A nanobody against a bacterial BMC domain-containing protein

The starting design was a 118-residue nanobody (VHH) that sat across the β-sheet of a bacterial BMC domain-containing protein and reached a helix near its C-terminus.

Target sequence: MFALGFIETQGFTAVFEAIDSACKAANVEVIGKEKLGGGYVTVVIRGDVAAVKAAVEAGVAKVGGLGKLIAGHVIPRPSAAVLSLLPK

Starting nanobody: QVQLVESGGGLVQAGGSLRLSCAASGSVSTILKMGWYRQAPGKERELVAAINLFVGSTYYADSVKGRFTISRDNAKNTVYLQMNSLKPEDTAVYYCAAKILLGEDYYWGQGTQVTVSS

The two are predicted to dock like this:
Amino acid sequence: MFALGFIETQGFTAVFEAIDSACKAANVEVIGKEKLGGGYVTVVIRGDVAAVKAAVEAGVAKVGGLGKLIAGHVIPRPSAAVLSLLPK
Amino acid sequence: QVQLVESGGGLVQAGGSLRLSCAASGSVSTILKMGWYRQAPGKERELVAAINLFVGSTYYADSVKGRFTISRDNAKNTVYLQMNSLKPEDTAVYYCAAKILLGEDYYWGQGTQVTVSS
């Protein structure tokens, strides 16, 4: 069963930095990027709970050091409705 | 499927306040973002304020910062827009919108008229 991680950033450059740091830190998959308005972008990642927590922590730290972090969040056990939205 | 019902619009004097409500029903756990857009006659619809329901972050257009506040009540699946210090330029139809996680679809309410007289 997958956990989900979210890293919200301001701007495109920060998106790439978040993805790079998260994927280097743990075995996770980027499953989407969501534009939320005002230049805000949310990266969505999945993997096992420990991997997702480590990846979000790393991405948040990197983007925070760049001054572009909006938020980070982990859902350890997404609902069935949320899981039905995920790609195979 | 998500349905949105707005309320709280009306006529108000400049400097006054209104609170808009948007109640969501249906597959509400799939909603990533809810927000308020507005459209004045002859203008394009513009994003006014939004809240990311998964992370809790908020966004405001520059024209409303410090005057408008978006908030939510998860128990009621409702999002609010508190509009203070209203100006005639805030006059518009205000639409609630919801965007589904990882989907391209937006769901829209029917709109509520806000008219600010000077």

Residues are numbered sequentially along each chain, with no antibody numbering scheme. All structures and all changes in binding were computed, and none was checked by experiment.

In CDR1, T30 rested against the target's helical A81 and L85, L32 lay against its E34, and K33 hydrogen-bonded to the backbone of its L36. In CDR2, N52 and S57 hydrogen-bonded to target E8, while F54 and V55 covered a patch formed by target F6, A71, H73 and I75. In CDR3, K99 made a salt bridge with target E34, I100 met target L85, and L102 lay against target I31, V44 and L86. Each variant was built on and compared with the best design so far, called the reference. Substitutions always refer to the nanobody.

1. L32K, V55Y and L101F together were strongly disfavored by the calculation, which found no reliable binding mode. L32 had lain against target E34, V55 had covered target F6, A71 and H73, and L101 had only grazed the surface. An added charge and two bulky rings may have been too much to accommodate, but the effects could not be separated.

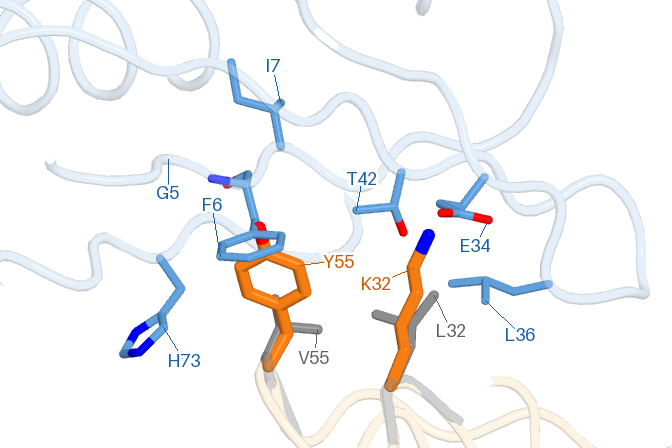
V55Y and L32K laid onto the earlier design's pose near target F6, E34 and H73, with old side chains gray, new ones orange and target residues blue. These views use one predicted model apiece and draw its polar contacts as dashes; the discussion ignores those that don't recur across predictions.

2. With K33R, Y59F and L102S, computed binding went up. K33 had engaged only target L36, whereas R33 kept a contact there, formed salt bridges with target E8 and E34, and hydrogen-bonded to target T42. A guanidinium group can serve several acceptors at once, which suits this acidic spot. Residue 59 moved from target G38 to L36 and Y40, good partners for phenylalanine, while S102 gave up most of the leucine's contacts. Nanobody L32 shifted from target E34 to F6, and the S57 hydrogen bond and K99 salt bridge disappeared. Arginine is a plausible source of the gain, though it was not tested alone. All three substitutions were carried forward.

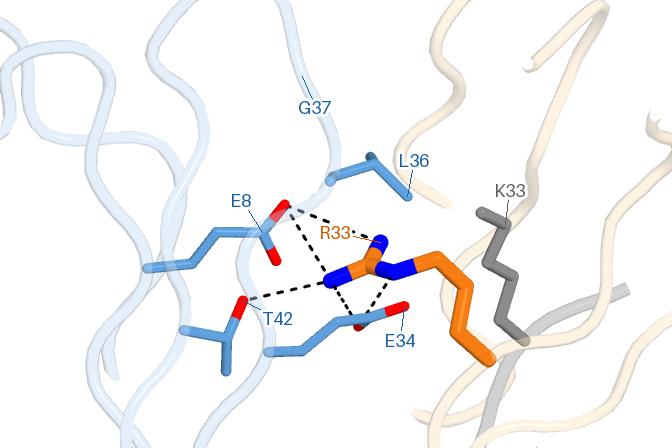
K33R among target E8, E34, L36 and T42.

3. S29D was predicted to boost binding further. This CDR1 residue traded a hydrogen bond to target S79 for simple contact with it, and nanobody L101 gained contacts with target L4 and I75. The aspartate's own contacts do not explain the gain, so a subtle resettling of the loops may have been responsible. This variant became the reference.

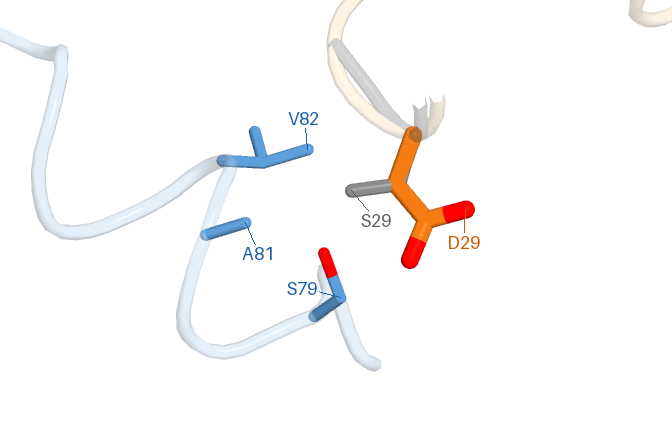
S29D beside target S79, A81 and V82.

4. L32Y made the modelled interaction much weaker. The leucine had been seated against target F6 and T42. Tyrosine kept F6 and hydrogen-bonded to target E34, but lost T42, and nanobody D29, T30 and F54 lost contact with target S79, V82 and H73, respectively. The ring probably fitted poorly enough to unsettle its neighbors, a cost the new hydrogen bond did not repay.

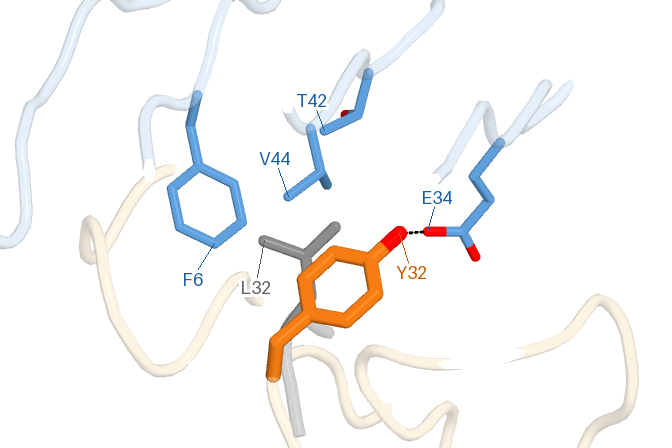
L32Y near target F6, E34, T42 and V44.

5. Combining N52A, S102I and Y106F sent computed binding sharply down, and no dependable complex emerged. N52 had hydrogen-bonded to target E8 and Y106 to target E34, bonds that neither new side chain can make. Isoleucine also added bulk where S102 had skimmed target I31, G32 and L85. Stripping polar partners from both glutamates may have been costly.

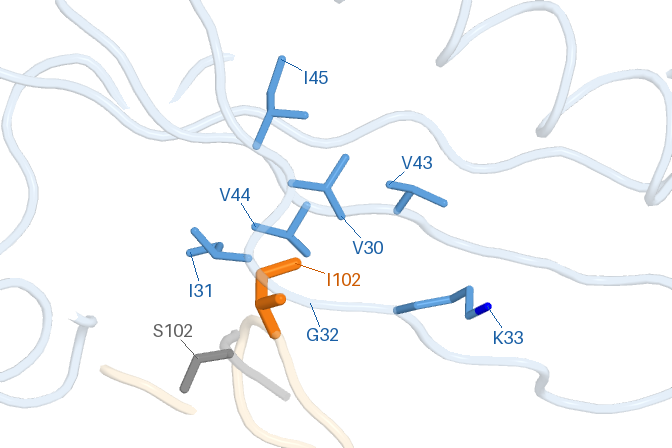
S102I laid onto the earlier design's pose near target I31, G32 and K33.

6. The variant with D29N, L32I and E104S was predicted to bind far more weakly and could not be placed with confidence. D29 had touched target S79, L32 target F6 and T42, and E104 target K33. The changes removed two negative charges and moved the branch point of residue 32 toward the backbone, and any of them could have mattered.

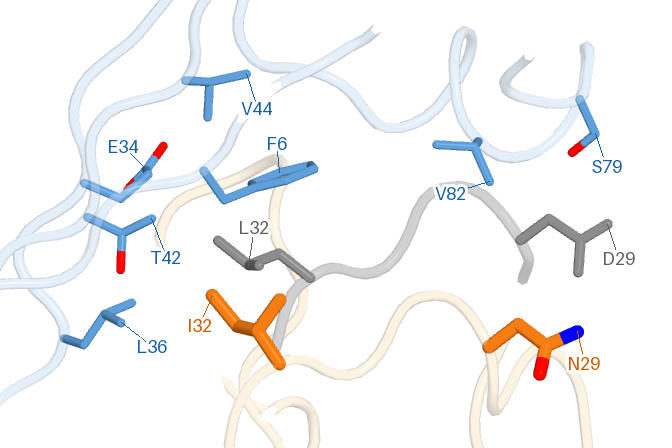
L32I and D29N with target F6, T42 and S79.

7. L32V alone was heavily disfavored by the calculation, leaving the nanobody's position uncertain. Valine is hydrophobic too, but shorter and β-branched, and it may not have reached target F6 and T42 as leucine did. Taken with L32Y, this suggested a site that selects for shape.

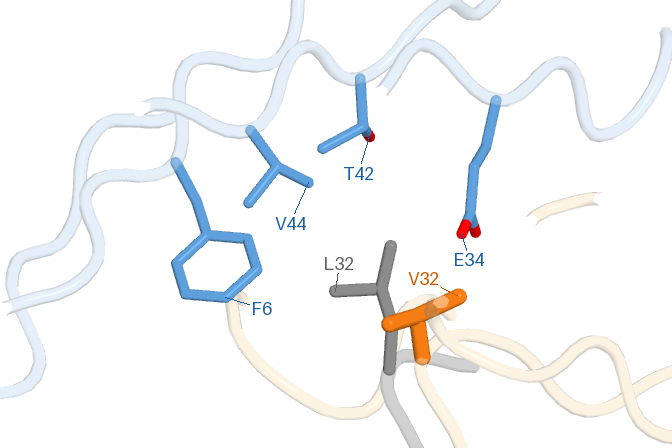
L32V near target F6, E34, T42 and V44.

8. With L32F, F59L and G103K, the modelled interaction got much weaker. L59 kept the contacts with target L36 and Y40. F32, like the earlier tyrosine, exchanged target T42 for E34, and the same contacts with target S79, V82 and H73 were lost. G103 had made backbone hydrogen bonds to target I31 and K33, whereas K103 held no lasting contact. Both the ring and the lost backbone pairing were plausible causes.

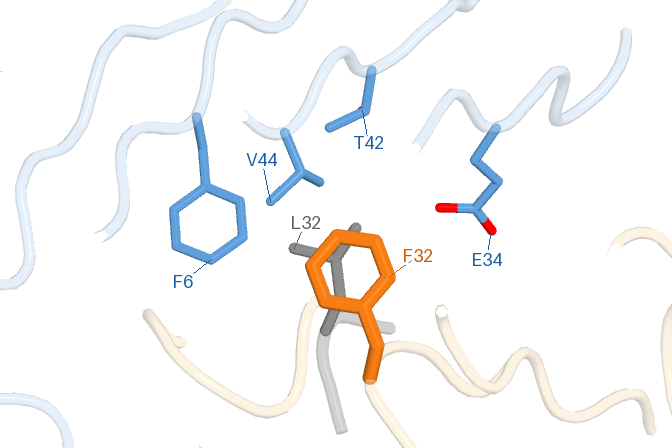
L32F beside target F6, E34 and T42.

9. S27T, A50Q and F54Y were predicted to diminish binding greatly, and the model offered no convincing pose. S27 had made no persistent contact, A50 had brushed target L36, and F54 had lain against target F6, H73 and I75. A hydroxyl on that largely nonpolar patch, or a long glutamine in place of alanine, might have interfered.

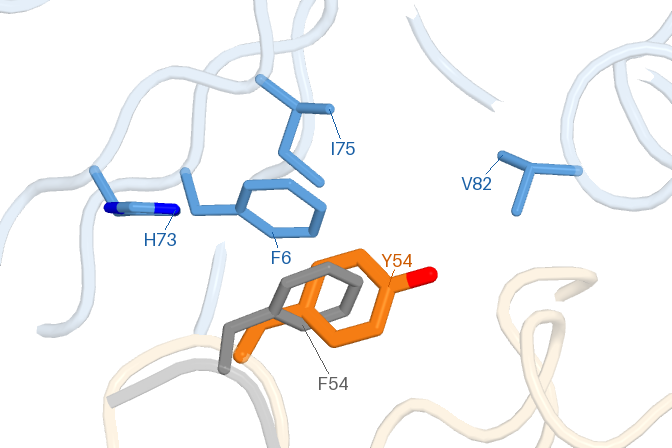
F54Y near target F6, H73, I75 and V82.

10. Computed binding went down with S27N, D29E and G103L. N27 reached target A81, E29 hydrogen-bonded to target S79, and L103 lay against target G32, K33 and V44. However, the glycine's backbone hydrogen bonds were gone, as were the contacts of nanobody L101 with target V44 and E104 with target K33. The new contacts apparently did not make up for a disturbed CDR3.

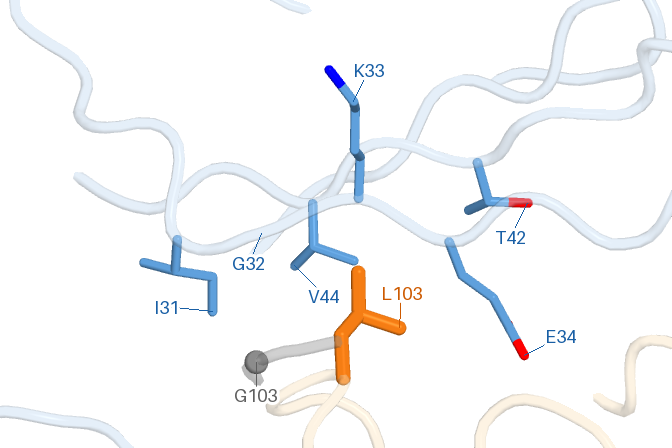
G103L with target I31, G32, K33 and V44.

11. S27W left computed binding essentially unchanged. Where serine had made no stable contact, tryptophan only brushed target A81 and S84, and nanobody L101 lost touch with target L4. The position seemed too peripheral for a large ring to bury much surface, and the reference was kept.

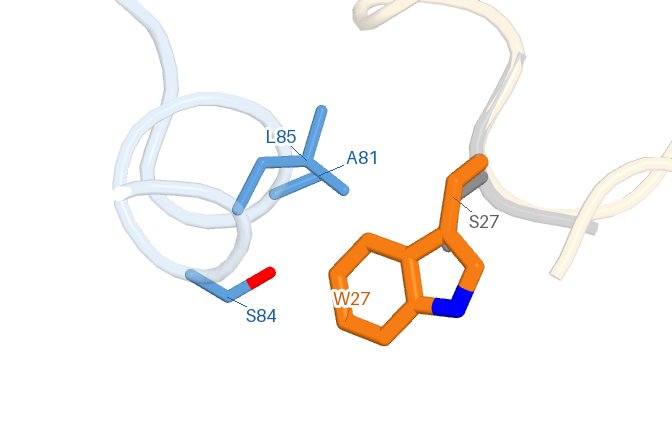
S27W near target A81, S84 and L85.

12. T30A was predicted to diminish binding. Threonine had touched A81, V82 and L85 on the target helix, and alanine retained only L85. Nanobody S27 picked up a contact with that leucine, but L101 lost target L4 and V82. The smaller side chain probably left the space against the helix underfilled.

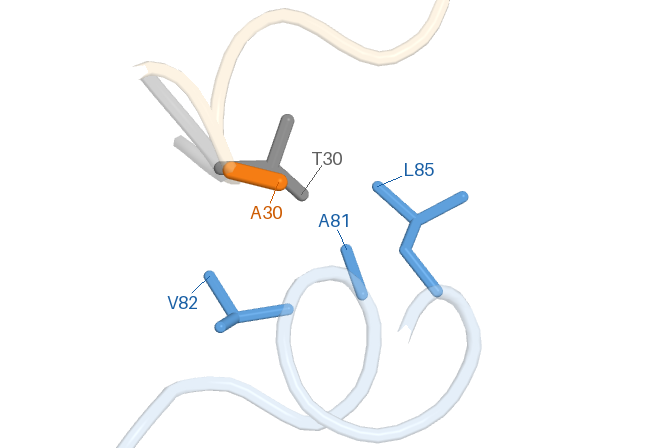
T30A against target A81, V82 and L85.

13. N52H weakened the modelled interaction severely, with no trustworthy arrangement of the two proteins. Asparagine had lain against target F6 while hydrogen-bonding to target E8. Histidine can also donate a hydrogen bond, but its larger ring presumably could not reproduce the compact amide's geometry.

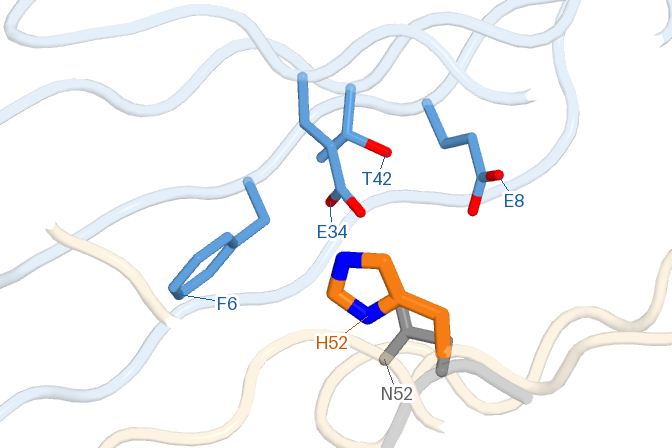
N52H near target F6, E8, E34 and T42.

14. The calculation strongly disfavored L101F, G103W and Y106N, and did not settle on a binding mode. All three altered CDR3 contacts: L101 had nestled among target L4, V44, I75 and V82, G103 had paired with the target backbone, and Y106 had hydrogen-bonded to target E34. Crowding by the new rings and the shorter reach of asparagine were both possible reasons.

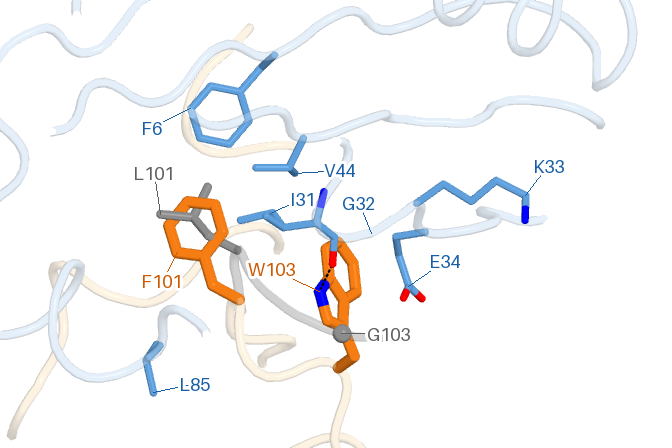
L101F and G103W near target F6, I31, K33, V44 and L85.

15. K99L, S102T and E104D brought a large drop in computed binding and no credible pose. K99 had lain against target E34 and E104 against target K33, each beside an opposite charge, while S102 had made only glancing contacts. Removing one charge and pulling the other back may have spoiled that complementarity, though no substitution was isolated.

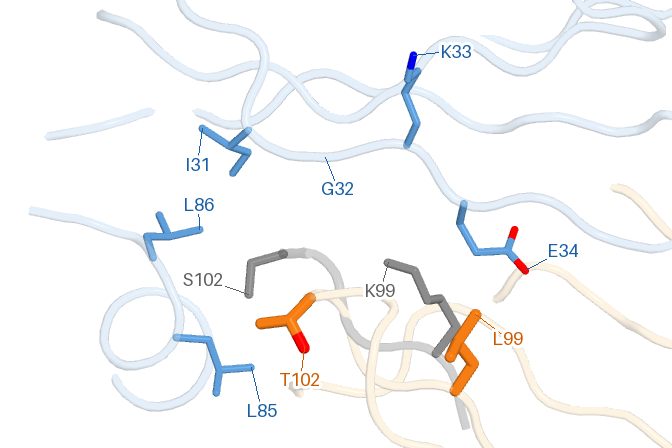
S102T and K99L near target I31, G32, K33 and E34.

16. With L32F, R33N and F59Y, the nanobody was predicted to bind much more weakly, in a shifted pose. N33 kept target L36 and hydrogen-bonded to the backbone of target K35, but the arginine's salt bridges to E8 and E34 were gone. F32 exchanged target F6 for E34, and Y59 moved from target L36 and Y40 to G37 and G38. Nanobody K99 regained its salt bridge, which apparently could not offset these losses.

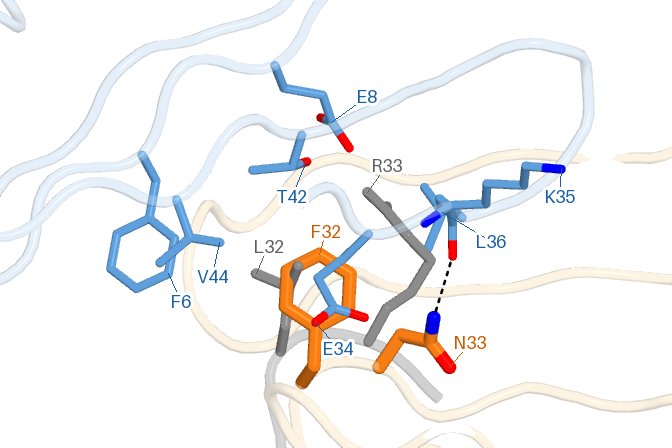
R33N and L32F with target F6, E8, E34, K35 and L36.

17. For T30S, R33Y and E104P, computed binding fell steeply, and the pose again moved. Y33 hydrogen-bonded to target E8 and T42 but, being neutral, could not replace the salt bridges. S30, like alanine before it, kept only L85 on the target helix, and P104 lost the contact with target K33. The damage may have been spread over all three sites.

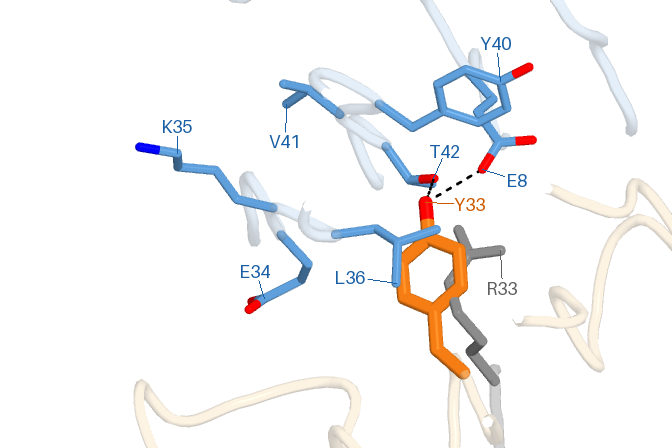
R33Y among target E8, E34, L36 and T42.

18. L32R, V55Q and S57G made the modelled interaction far weaker, with no well-defined complex. L32 and V55 had both rested on target F6, and longer polar side chains probably suited that aromatic surface poorly. S57 had only skimmed target E8 and I70, although glycine could also have loosened CDR2.

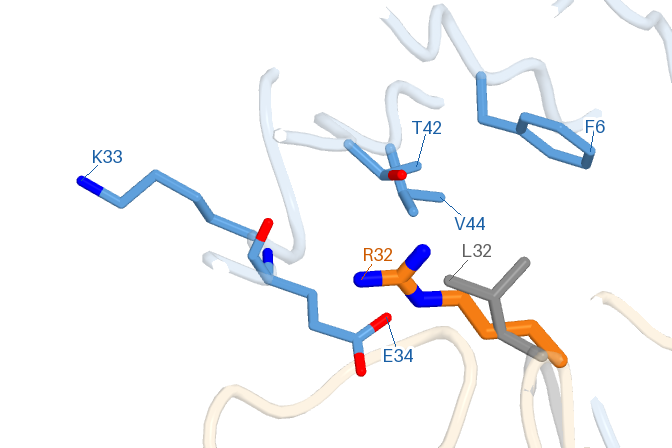
L32R laid onto the earlier design's pose near target F6, E34 and T42.

19. T30K was predicted to diminish binding drastically, and no reliable placement was found. Threonine had fitted against target A81, V82 and L85, a nonpolar helical face likely to be a poor home for a long, charged lysine. Together with T30A, this pointed to a need for a compact side chain that still fills the space.

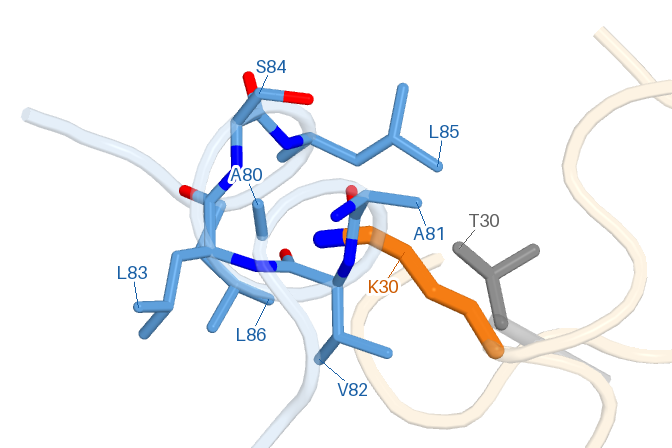
T30K laid onto the earlier design's pose beside target A81, V82 and L85.

The best design overall was variant 3, carrying S29D, K33R, Y59F and L102S. It was predicted to bind far more tightly than the starting nanobody, with moderate confidence in the modelled interface.

Final nanobody: QVQLVESGGGLVQAGGSLRLSCAASGSVDTILRMGWYRQAPGKERELVAAINLFVGSTFYADSVKGRFTISRDNAKNTVYLQMNSLKPEDTAVYYCAAKILSGEDYYWGQGTQVTVSS

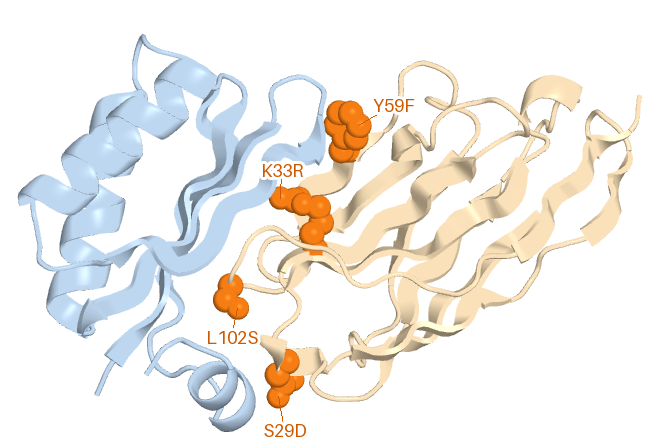
The whole final complex, with the target pale blue, the nanobody pale orange and the side chains that differ from the start as orange spheres.

On this target, the predictions favored closely fitted side chains on the nonpolar surfaces and polar partners for the two glutamates. Single substitutions gave the clearest evidence: leucine at nanobody position 32 against target F6 and T42, threonine at 30 against the helix, asparagine at 52 beside target E8, and aspartate over serine at 29 near target S79. Position 27 tolerated tryptophan without benefit.

The other preferences were inferred from contacts and combined changes. They were for arginine at 33 to bridge target E8 and E34, hydrophobic F54 and V55 over the target's F6 patch, F59 against target L36 and Y40, and L101 among target L4, V44, I75 and V82. Glycine at 103 allowed backbone pairing with the target strand, while nanobody K99 and Y106 met target E34, and E104 met target K33.

The calculations argued against aromatic, β-branched or charged replacements at 32, a smaller or a long charged residue at 30, a ring at 52, a neutral residue at 33 and a bulky one at 103. New contacts were generally not favored when they came at the expense of this existing fit.